Researcher: The target is a formyltransferase family protein from Ferroplasmaceae.

Target sequence: MMENAIITNISATTTARFSGCTIHFATNDVDNGPIIDQRIVNVDDYDTPESLEEKIHEQEHKALVFSINLVLSGNYEINGKRVIRKL

Starting binder: SDEYRDEVAKAMRRHKRRSRSLLRVALDAARSAPDSPLRRAMIERFEALRERLDALPDKPSKDYKGDQYLLPPPEGARYLAVVSPLGVRFVALQ

Here is the predicted structure of the unmutated complex.
């Protein structure tokens, strides 16, 4: 149904104190693949939409590098909705 | 209105720029890894996604529907999805 992922959001918005990003395997059910990594970003009192977007984007980069290396290493197992990292 | 279409166009260009940046990071990470069939497949698919991303329009067509993303999924690949308020995603199919 939702085989094409939504790749455009208009802007980061927040009334919350926390934001972040999630890296997961994609399946035909776009929202439900096993989660590989999650990063939390604090929303500080003086954050603007721009400063928050930069903070999220930096964490997206870090999470994606980690996830690519993990998947290529093969040092993981999938257990239901979780990706279990092997040492 | 012209103002609305301009704002959508700005969002589309920003999304393309951010998606291209993430894809470059993904390619750099994969290219730095030891050679393997999975690595080679990832690089091929990431390069194909980059070509498709670069082909997306910089402004909405008359059929644009706000929350619909325009990258059709490649066949036979498992990809990573990036989910955040920034809306950047890579789509993988079983």
């Amino acid at each position: 149904m939702m085989e094409n992922a939504i790749i455009t959001n208009i802007s980061a918005t927040t009334t919350a104190r926390f934001s972040g990003c999630t890296i997961h395997f994609a399946t035909n059910d776009v929202d439900n693949g096993p989660i590989i990594d999650q990063r939390i970003v604090n929303v500080d009192d003086y954050d603007t939409p721009e400063s928050l977007e930069e903070k999220i984007h930096e964490q997206e980069h870090k999470a994606l590098v980690f996830s690519i290396n993990l998947v290529l290493s093969g040092n993981y197992e999938i257990n239901g909705k979780r990706v279990i990292r092997k040492l | 209105s012209d103002e609305y279409r301009d704002e959508v166009a700005k969002a589309m260009r920003r999304h393309k720029r951010r998606s291209r940046s993430l894809l470059r990071v993904a390619l750099d990470a994969a290219r730095s890894a030891p050679d393997s069939p999975l690595r080679r497949a990832m690089i091929e698919r990431f390069e194909a996604l980059r070509e498709r991303l670069d082909a997306l329009p910089d402004k909405p067509s008359k059929d644009y529907k706000g929350d619909q993303y325009l990258l059709p999924p490649p066949e036979g690949a498992r990809y990573l999805a990036v989910v955040s308020p920034l809306g950047v995603r890579f789509v993988a199919l079983q």

All structures and outcomes here are computed, not measured.

The first step is V25T+L70F+P72Q+E75P. Of these binder residues, only Val25 has a steady partner, target His61. What happens?

Modeller: The predicted effect is positive, and all four substitutions carry forward. Thr25 still rests against target His61 and adds a hydrogen bond, while Phe70 reaches target Ile6. The backbone at binder Pro73 and Pro74 now hydrogen-bonds to target Asn28. The added hydroxyl or the better anchored loop may help, but neither is isolated.

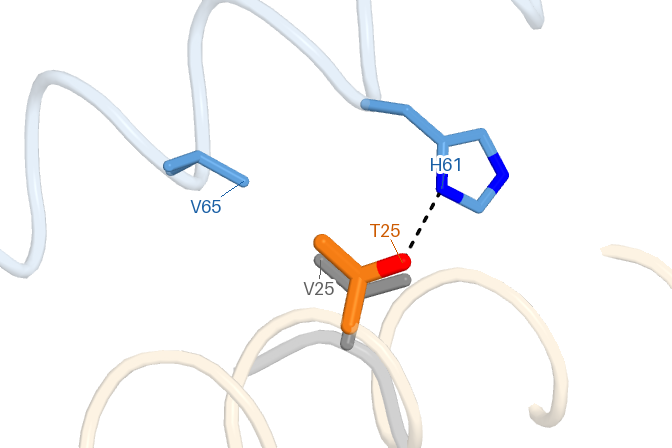
V25T beside target His61 and Val65, with the old side chain gray, the new one orange and target residues blue. The close-ups each come from a single predicted structure, whose polar contacts are dashed; some don't hold up in repeat predictions, and the text doesn't count them.

Researcher: What about M12F+A26M+A29L+S84P? Ala26 and Ala29, on the binder's first helix, meet target Ile68, and Ser84 hydrogen-bonds to target Glu60.

Modeller: It comes out far behind the best design so far in the prediction. Met26 and Leu29 still reach target Ile68, but the binder shifts and Pro84 has no steady partner. Crowding along the helix and loss of the serine hydroxyl are both plausible causes.

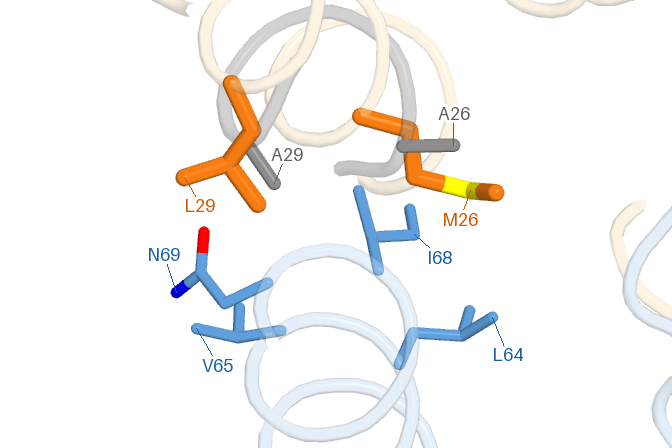
A29L and A26M near target Leu64, Val65 and Ile68.

Researcher: In R14A+L22F+Q72K+F90D, Arg14 starts salt-bridged to target Glu53, and Leu22 nestles among target His57, Glu60, His61 and Leu64. How does that fare?

Modeller: It underperforms in silico. The salt bridge goes, Phe22 loses both histidines, and the shifted binder releases target Asn28. The ring may fit poorly in leucine's space.

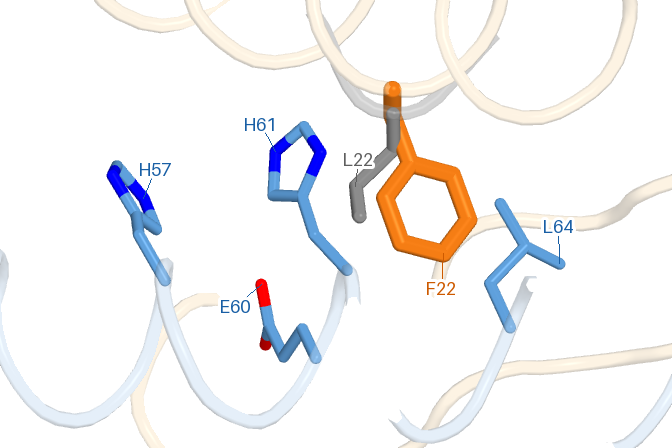
L22F among target His57, Glu60, His61 and Leu64.

Researcher: And H15L+L22Q+Y69V+L71Y? That changes Leu22 again, along with His15, which grazes target Thr8.

Modeller: It is predicted to bind far worse. The binder cannot be placed reliably, so there are no contacts to interpret. A polar amide replacing the enclosed leucine is one suspect.

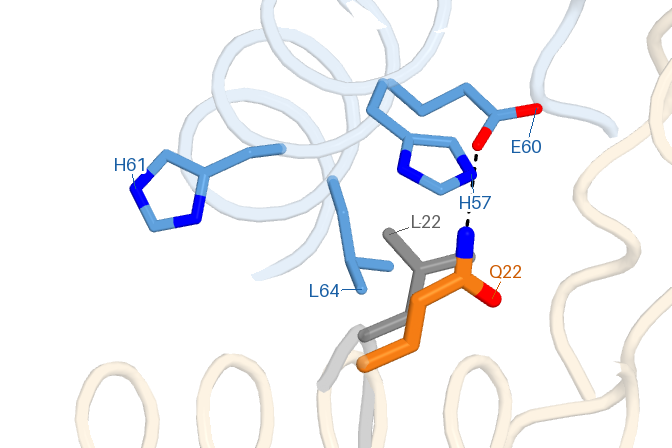
L22Q with target His57, Glu60, His61 and Leu64.

Researcher: Next is A26I+A81Q+F90V. Ala26 faces target Leu64 and Ile68, and Ala81, on the binder's first strand, pairs its backbone with target His24.

Modeller: That is far inferior by the score. Ile26 keeps both partners and Gln81 adds a hydrogen bond to target His24, while binder Leu80 trades target Ile68 for Ile36. These contacts do little to explain the drop.

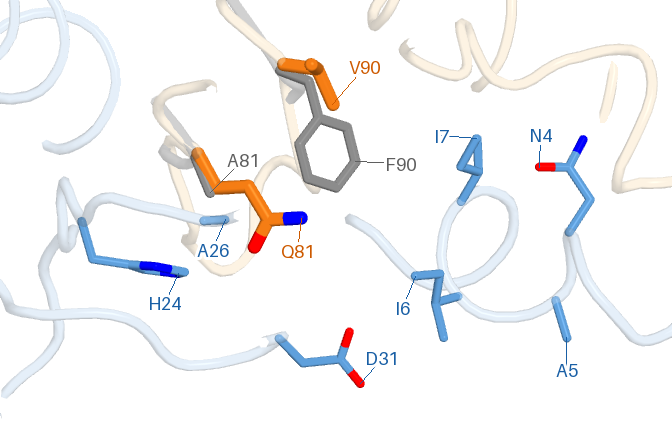
A81Q and F90V near target His24, Ala26 and Asp31.

Researcher: How about M12E+Y69Q+V82W? Only Val82, on that same strand, has steady contacts, with target Ile23 and Glu60.

Modeller: The prediction is about level, so it is not kept. Trp82 finds no steady partner, and the binder shifts, bringing its Ala33 and Arg39 against target Leu72. Those gains may offset the losses.

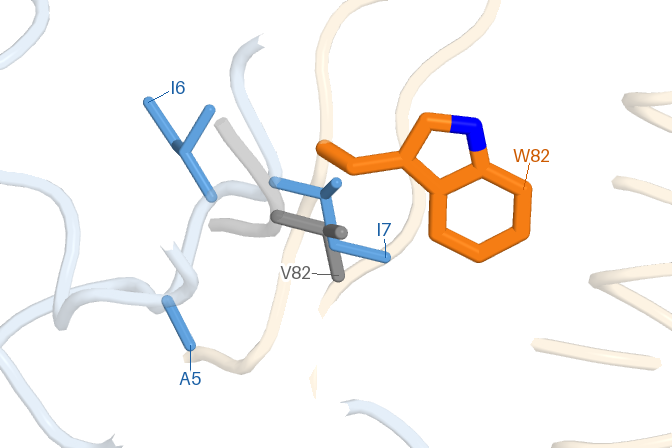
V82W near target Ala5, Ile6 and Ile7, with the old binder laid onto the new pose.

Researcher: Take A11S+F70Y+P75E+A81R, where Phe70 lies against target Ile6 and Ala81 against target His24.

Modeller: The predicted effect is neutral. Arg81 keeps the backbone pairing, forms a salt bridge with target Glu3 and hydrogen-bonds to target Asn32. Tyr70 moves to target Met2 and Glu3. The new polar bonds may only repay the cost of displacing water.

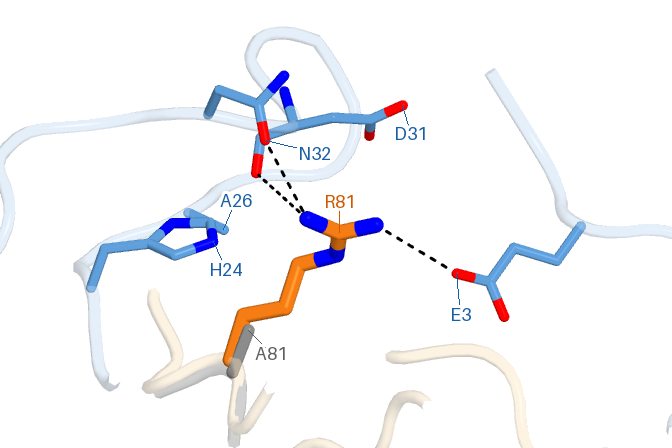
A81R with target Glu3, His24, Asp31 and Asn32.

Researcher: What does Y69F+L80M+F90R+V91I do? Leu80 touches target Phe25 and Ile68, and Val91 touches target Leu64.

Modeller: It roughly ties in silico. Met80 reaches target Ile23, Ile36, Ser67 and Ile68, and Arg90 pairs with target Asp31. However, binder Ala26 and Met42 lose target Ile68, perhaps cancelling any benefit.

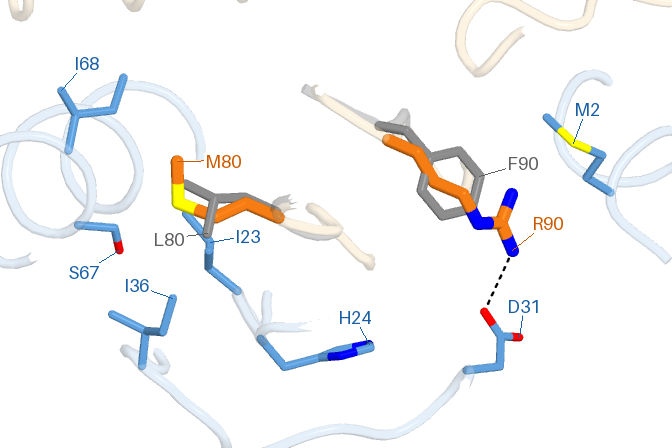
L80M and F90R with target Ile23, Asp31, Ile36 and Ile68.

Researcher: Then L22H+R78N+F90S? Leu22 sits against the target helix bearing His57, and Arg78 brushes target Ala26 and Thr27.

Modeller: The predicted effect is negative. His22 hydrogen-bonds to target Glu60 but loses target His57 as the binder shifts. A polar bond may be a poor exchange for leucine's snug fit.

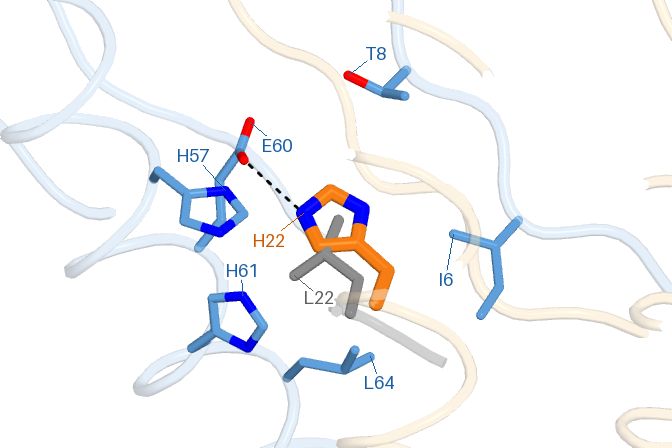
L22H among target His57, Glu60, His61 and Leu64.

Researcher: Consider R78L+Y79R+L93A. Tyr79 pairs its backbone with target Ala26, and Leu93 leans on target Phe25.

Modeller: By the score, little changes. Arg79 retains the pairing, which needs no particular side chain. Leu78 takes up target Phe25 as Ala93 lets go, possibly an even trade, though the binder shifts and loses its bonds to target Asn28.

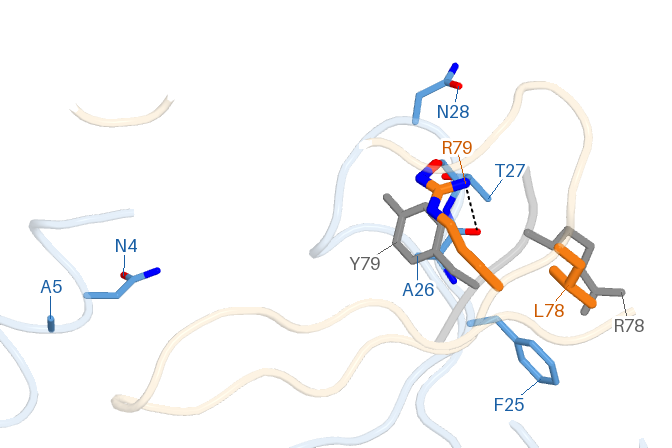
Y79R and R78L beside target Phe25, Ala26 and Thr27.

Researcher: And R14Y+A26L+A30L? Arg14 pairs with target Glu53, Ala26 meets target Leu64 and Ile68, and Ala30 skims target Ile68 and Leu72.

Modeller: It underperforms heavily in silico. Both leucines contact that hydrophobic patch, but binder Ala29 and Leu38 lose contacts nearby, and the salt bridges from binder positions 14 and 18 to target Glu53 disappear. The added bulk may disturb how the helices meet.

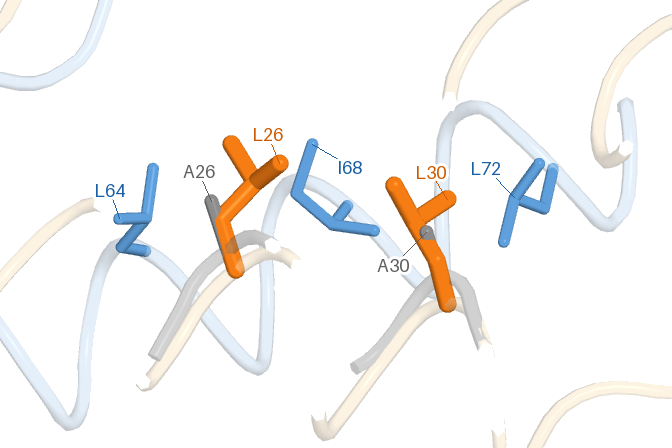
A26L and A30L facing target Leu64, Ile68 and Leu72.

Researcher: What of A11E+H15Y+L80E+A81M? Leu80 contacts target Phe25 and Ile68, next to Ala81's pairing with target His24.

Modeller: It comes out about even in the prediction. Yet the binder moves, Glu80 has no steady partner, and Met81 loses the pairing and only grazes target Leu64. The contacts do not explain this tolerance.

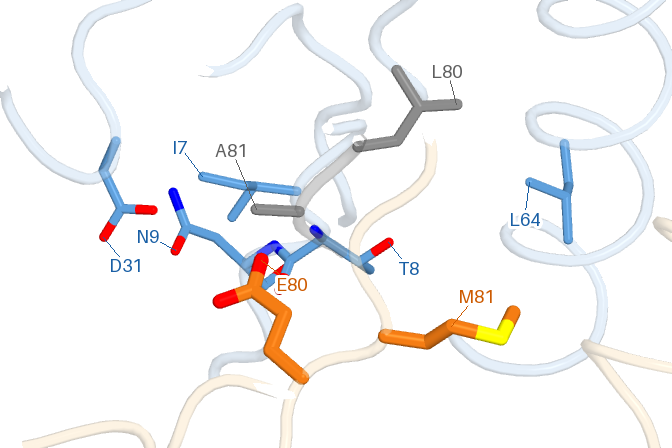
L80E and A81M near target Ile7, Asp31 and Leu64, with the old binder laid onto the new pose.

Researcher: Next comes A11K+A26S+A29K+A77L. Binder Ala26 and Ala29 both rest on target Ile68.

Modeller: The predicted effect is strongly negative. Ser26 scarcely reaches target Leu64, Lys29 meets target Val65, and the shifted binder loses its bonds to target Asn28. Polar groups probably suit the hydrophobic patch poorly, so position 26 may need to be both small and nonpolar.

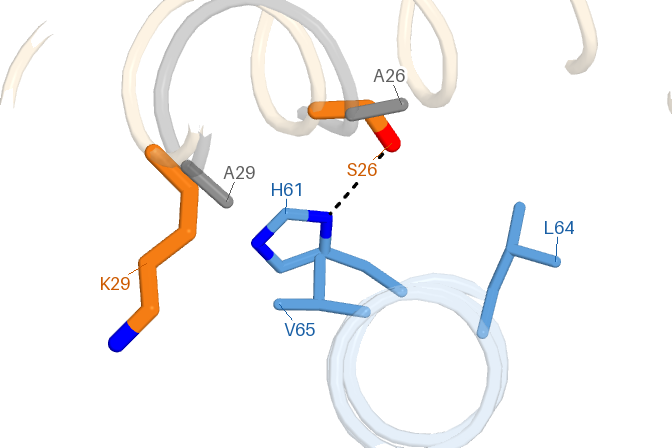
A29K and A26S near target His61, Leu64 and Val65, with the old binder laid onto the new pose.

Researcher: How does R18E+Y64R+V82F fare? Arg18 forms a salt bridge with target Glu53, and Val82 touches target Ile23 and Glu60.

Modeller: It is predicted to bind about as well. Glu18 sits near the like charge of target Glu53, and Phe82 lacks steady contacts. The binder adopts a different pose, so this says little about tolerance in the previous one.

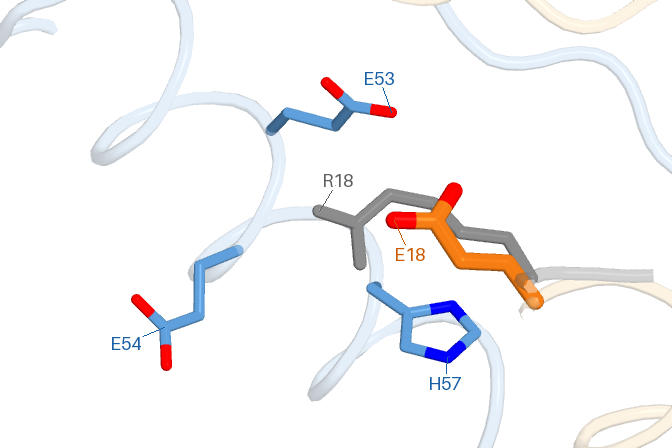
R18E beside target Glu53, Glu54 and His57.

Researcher: And L22K+T25Y+Y64N? Leu22 and Thr25 share target His61, the threonine through a hydrogen bond.

Modeller: That is markedly inferior by the score. Lys22 gains a salt bridge with target Glu60, but Tyr25 lacks the hydrogen bond, and binder Ala26, Met42 and Leu80 all lose target Ile68. The larger side chains may loosen the hydrophobic packing.

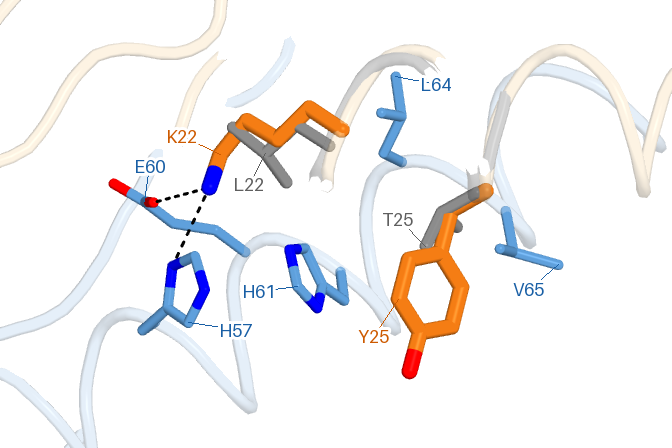
L22K and T25Y with target His57, Glu60, His61 and Val65.

Researcher: What about R78L+V83S+V91L? Arg78 brushes target Ala26 and Thr27, Val83 pairs its backbone with target Thr22, and Val91 touches target Leu64.

Modeller: It outperforms the best design so far in silico, and all three carry forward. Leu78 settles against target Phe25, Ser83 keeps the pairing, and Leu91 only skims target Leu64, while binder Phe90 gains target Ala26. Covering Phe25 may help. R78L also appeared in a neutral step, but that one removed binder Leu93, which touches the same ring.

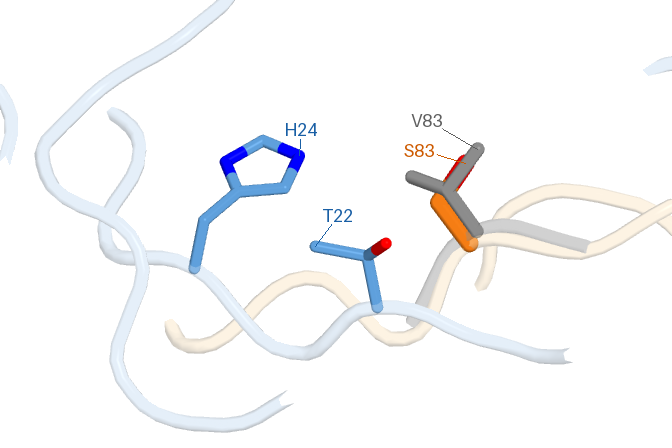
V83S beside target Thr22 and His24.

Researcher: From that design, what does Q68E+F70L+P75E+A81R do? Gln68 touches target Ala5, Phe70 now meets target Asn4, and Ala81 pairs with target His24.

Modeller: The prediction hardly moves, so it is not kept. Glu68 loses its contact, Leu70 lies against target Glu3 and Asn4, and Arg81 adds a hydrogen bond to target Asn32. Again, extra polar bonding here seems to offer little.

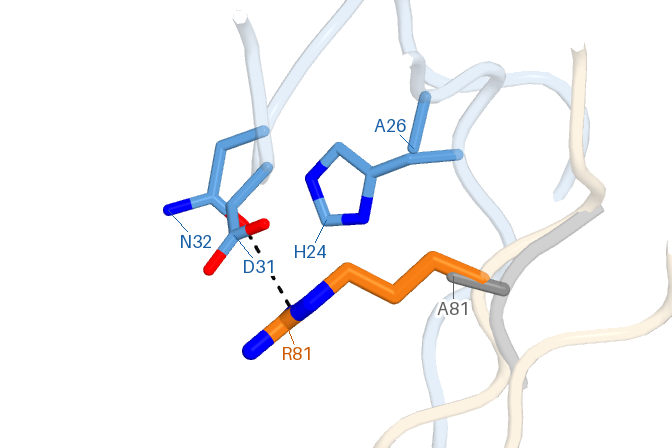
A81R with target His24, Ala26, Asp31 and Asn32.

Researcher: Which design is best overall?

Modeller: The one carrying V25T+L70F+P72Q+E75P+R78L+V83S+V91L, which is predicted to bind better than the start and has a confidently modelled interface.

Final sequence: SDEYRDEVAKAMRRHKRRSRSLLRTALDAARSAPDSPLRRAMIERFEALRERLDALPDKPSKDYKGDQYFLQPPPGALYLAVSSPLGVRFLALQ

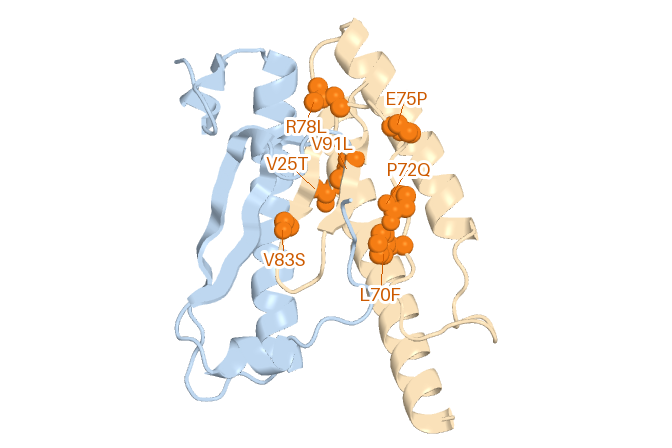
The final complex, with the target pale blue, the binder pale orange and side chains that differ from the start as orange spheres.

Researcher: What does this target want from a binder?

Modeller: The predictions favor a helix fitted closely along the target's helix from Glu53 to Leu72. Binder Arg14 and Arg18 meet its acidic end, Leu22 fills the middle, and the hydroxyls of Ser21 and Thr25 bond to target His61. Binder Ala26 and Ala29 lie close against target Leu64 and Ile68, while hydrophobic Leu38, Met42 and Phe46 on the binder's second helix cover target Ile68, Val71 and Leu72.

They also favor a strand pairing through binder positions 79, 81 and 83 with target Ala26, His24 and Thr22, with some freedom in those side chains. Around it, binder leucines 78, 80 and 93 surround target Phe25, Ser84 bonds to target Glu60, and the backbone at Pro73 and Pro74 holds target Asn28.

They argue against aromatic, polar or charged replacements for binder Leu22, and against larger or polar residues at binder positions 26 and 29. Every such step falls behind, though always with other substitutions present, so each position's role is an inference. Added hydrogen bonds and salt bridges appear not to make up for disturbing that close hydrophobic fit.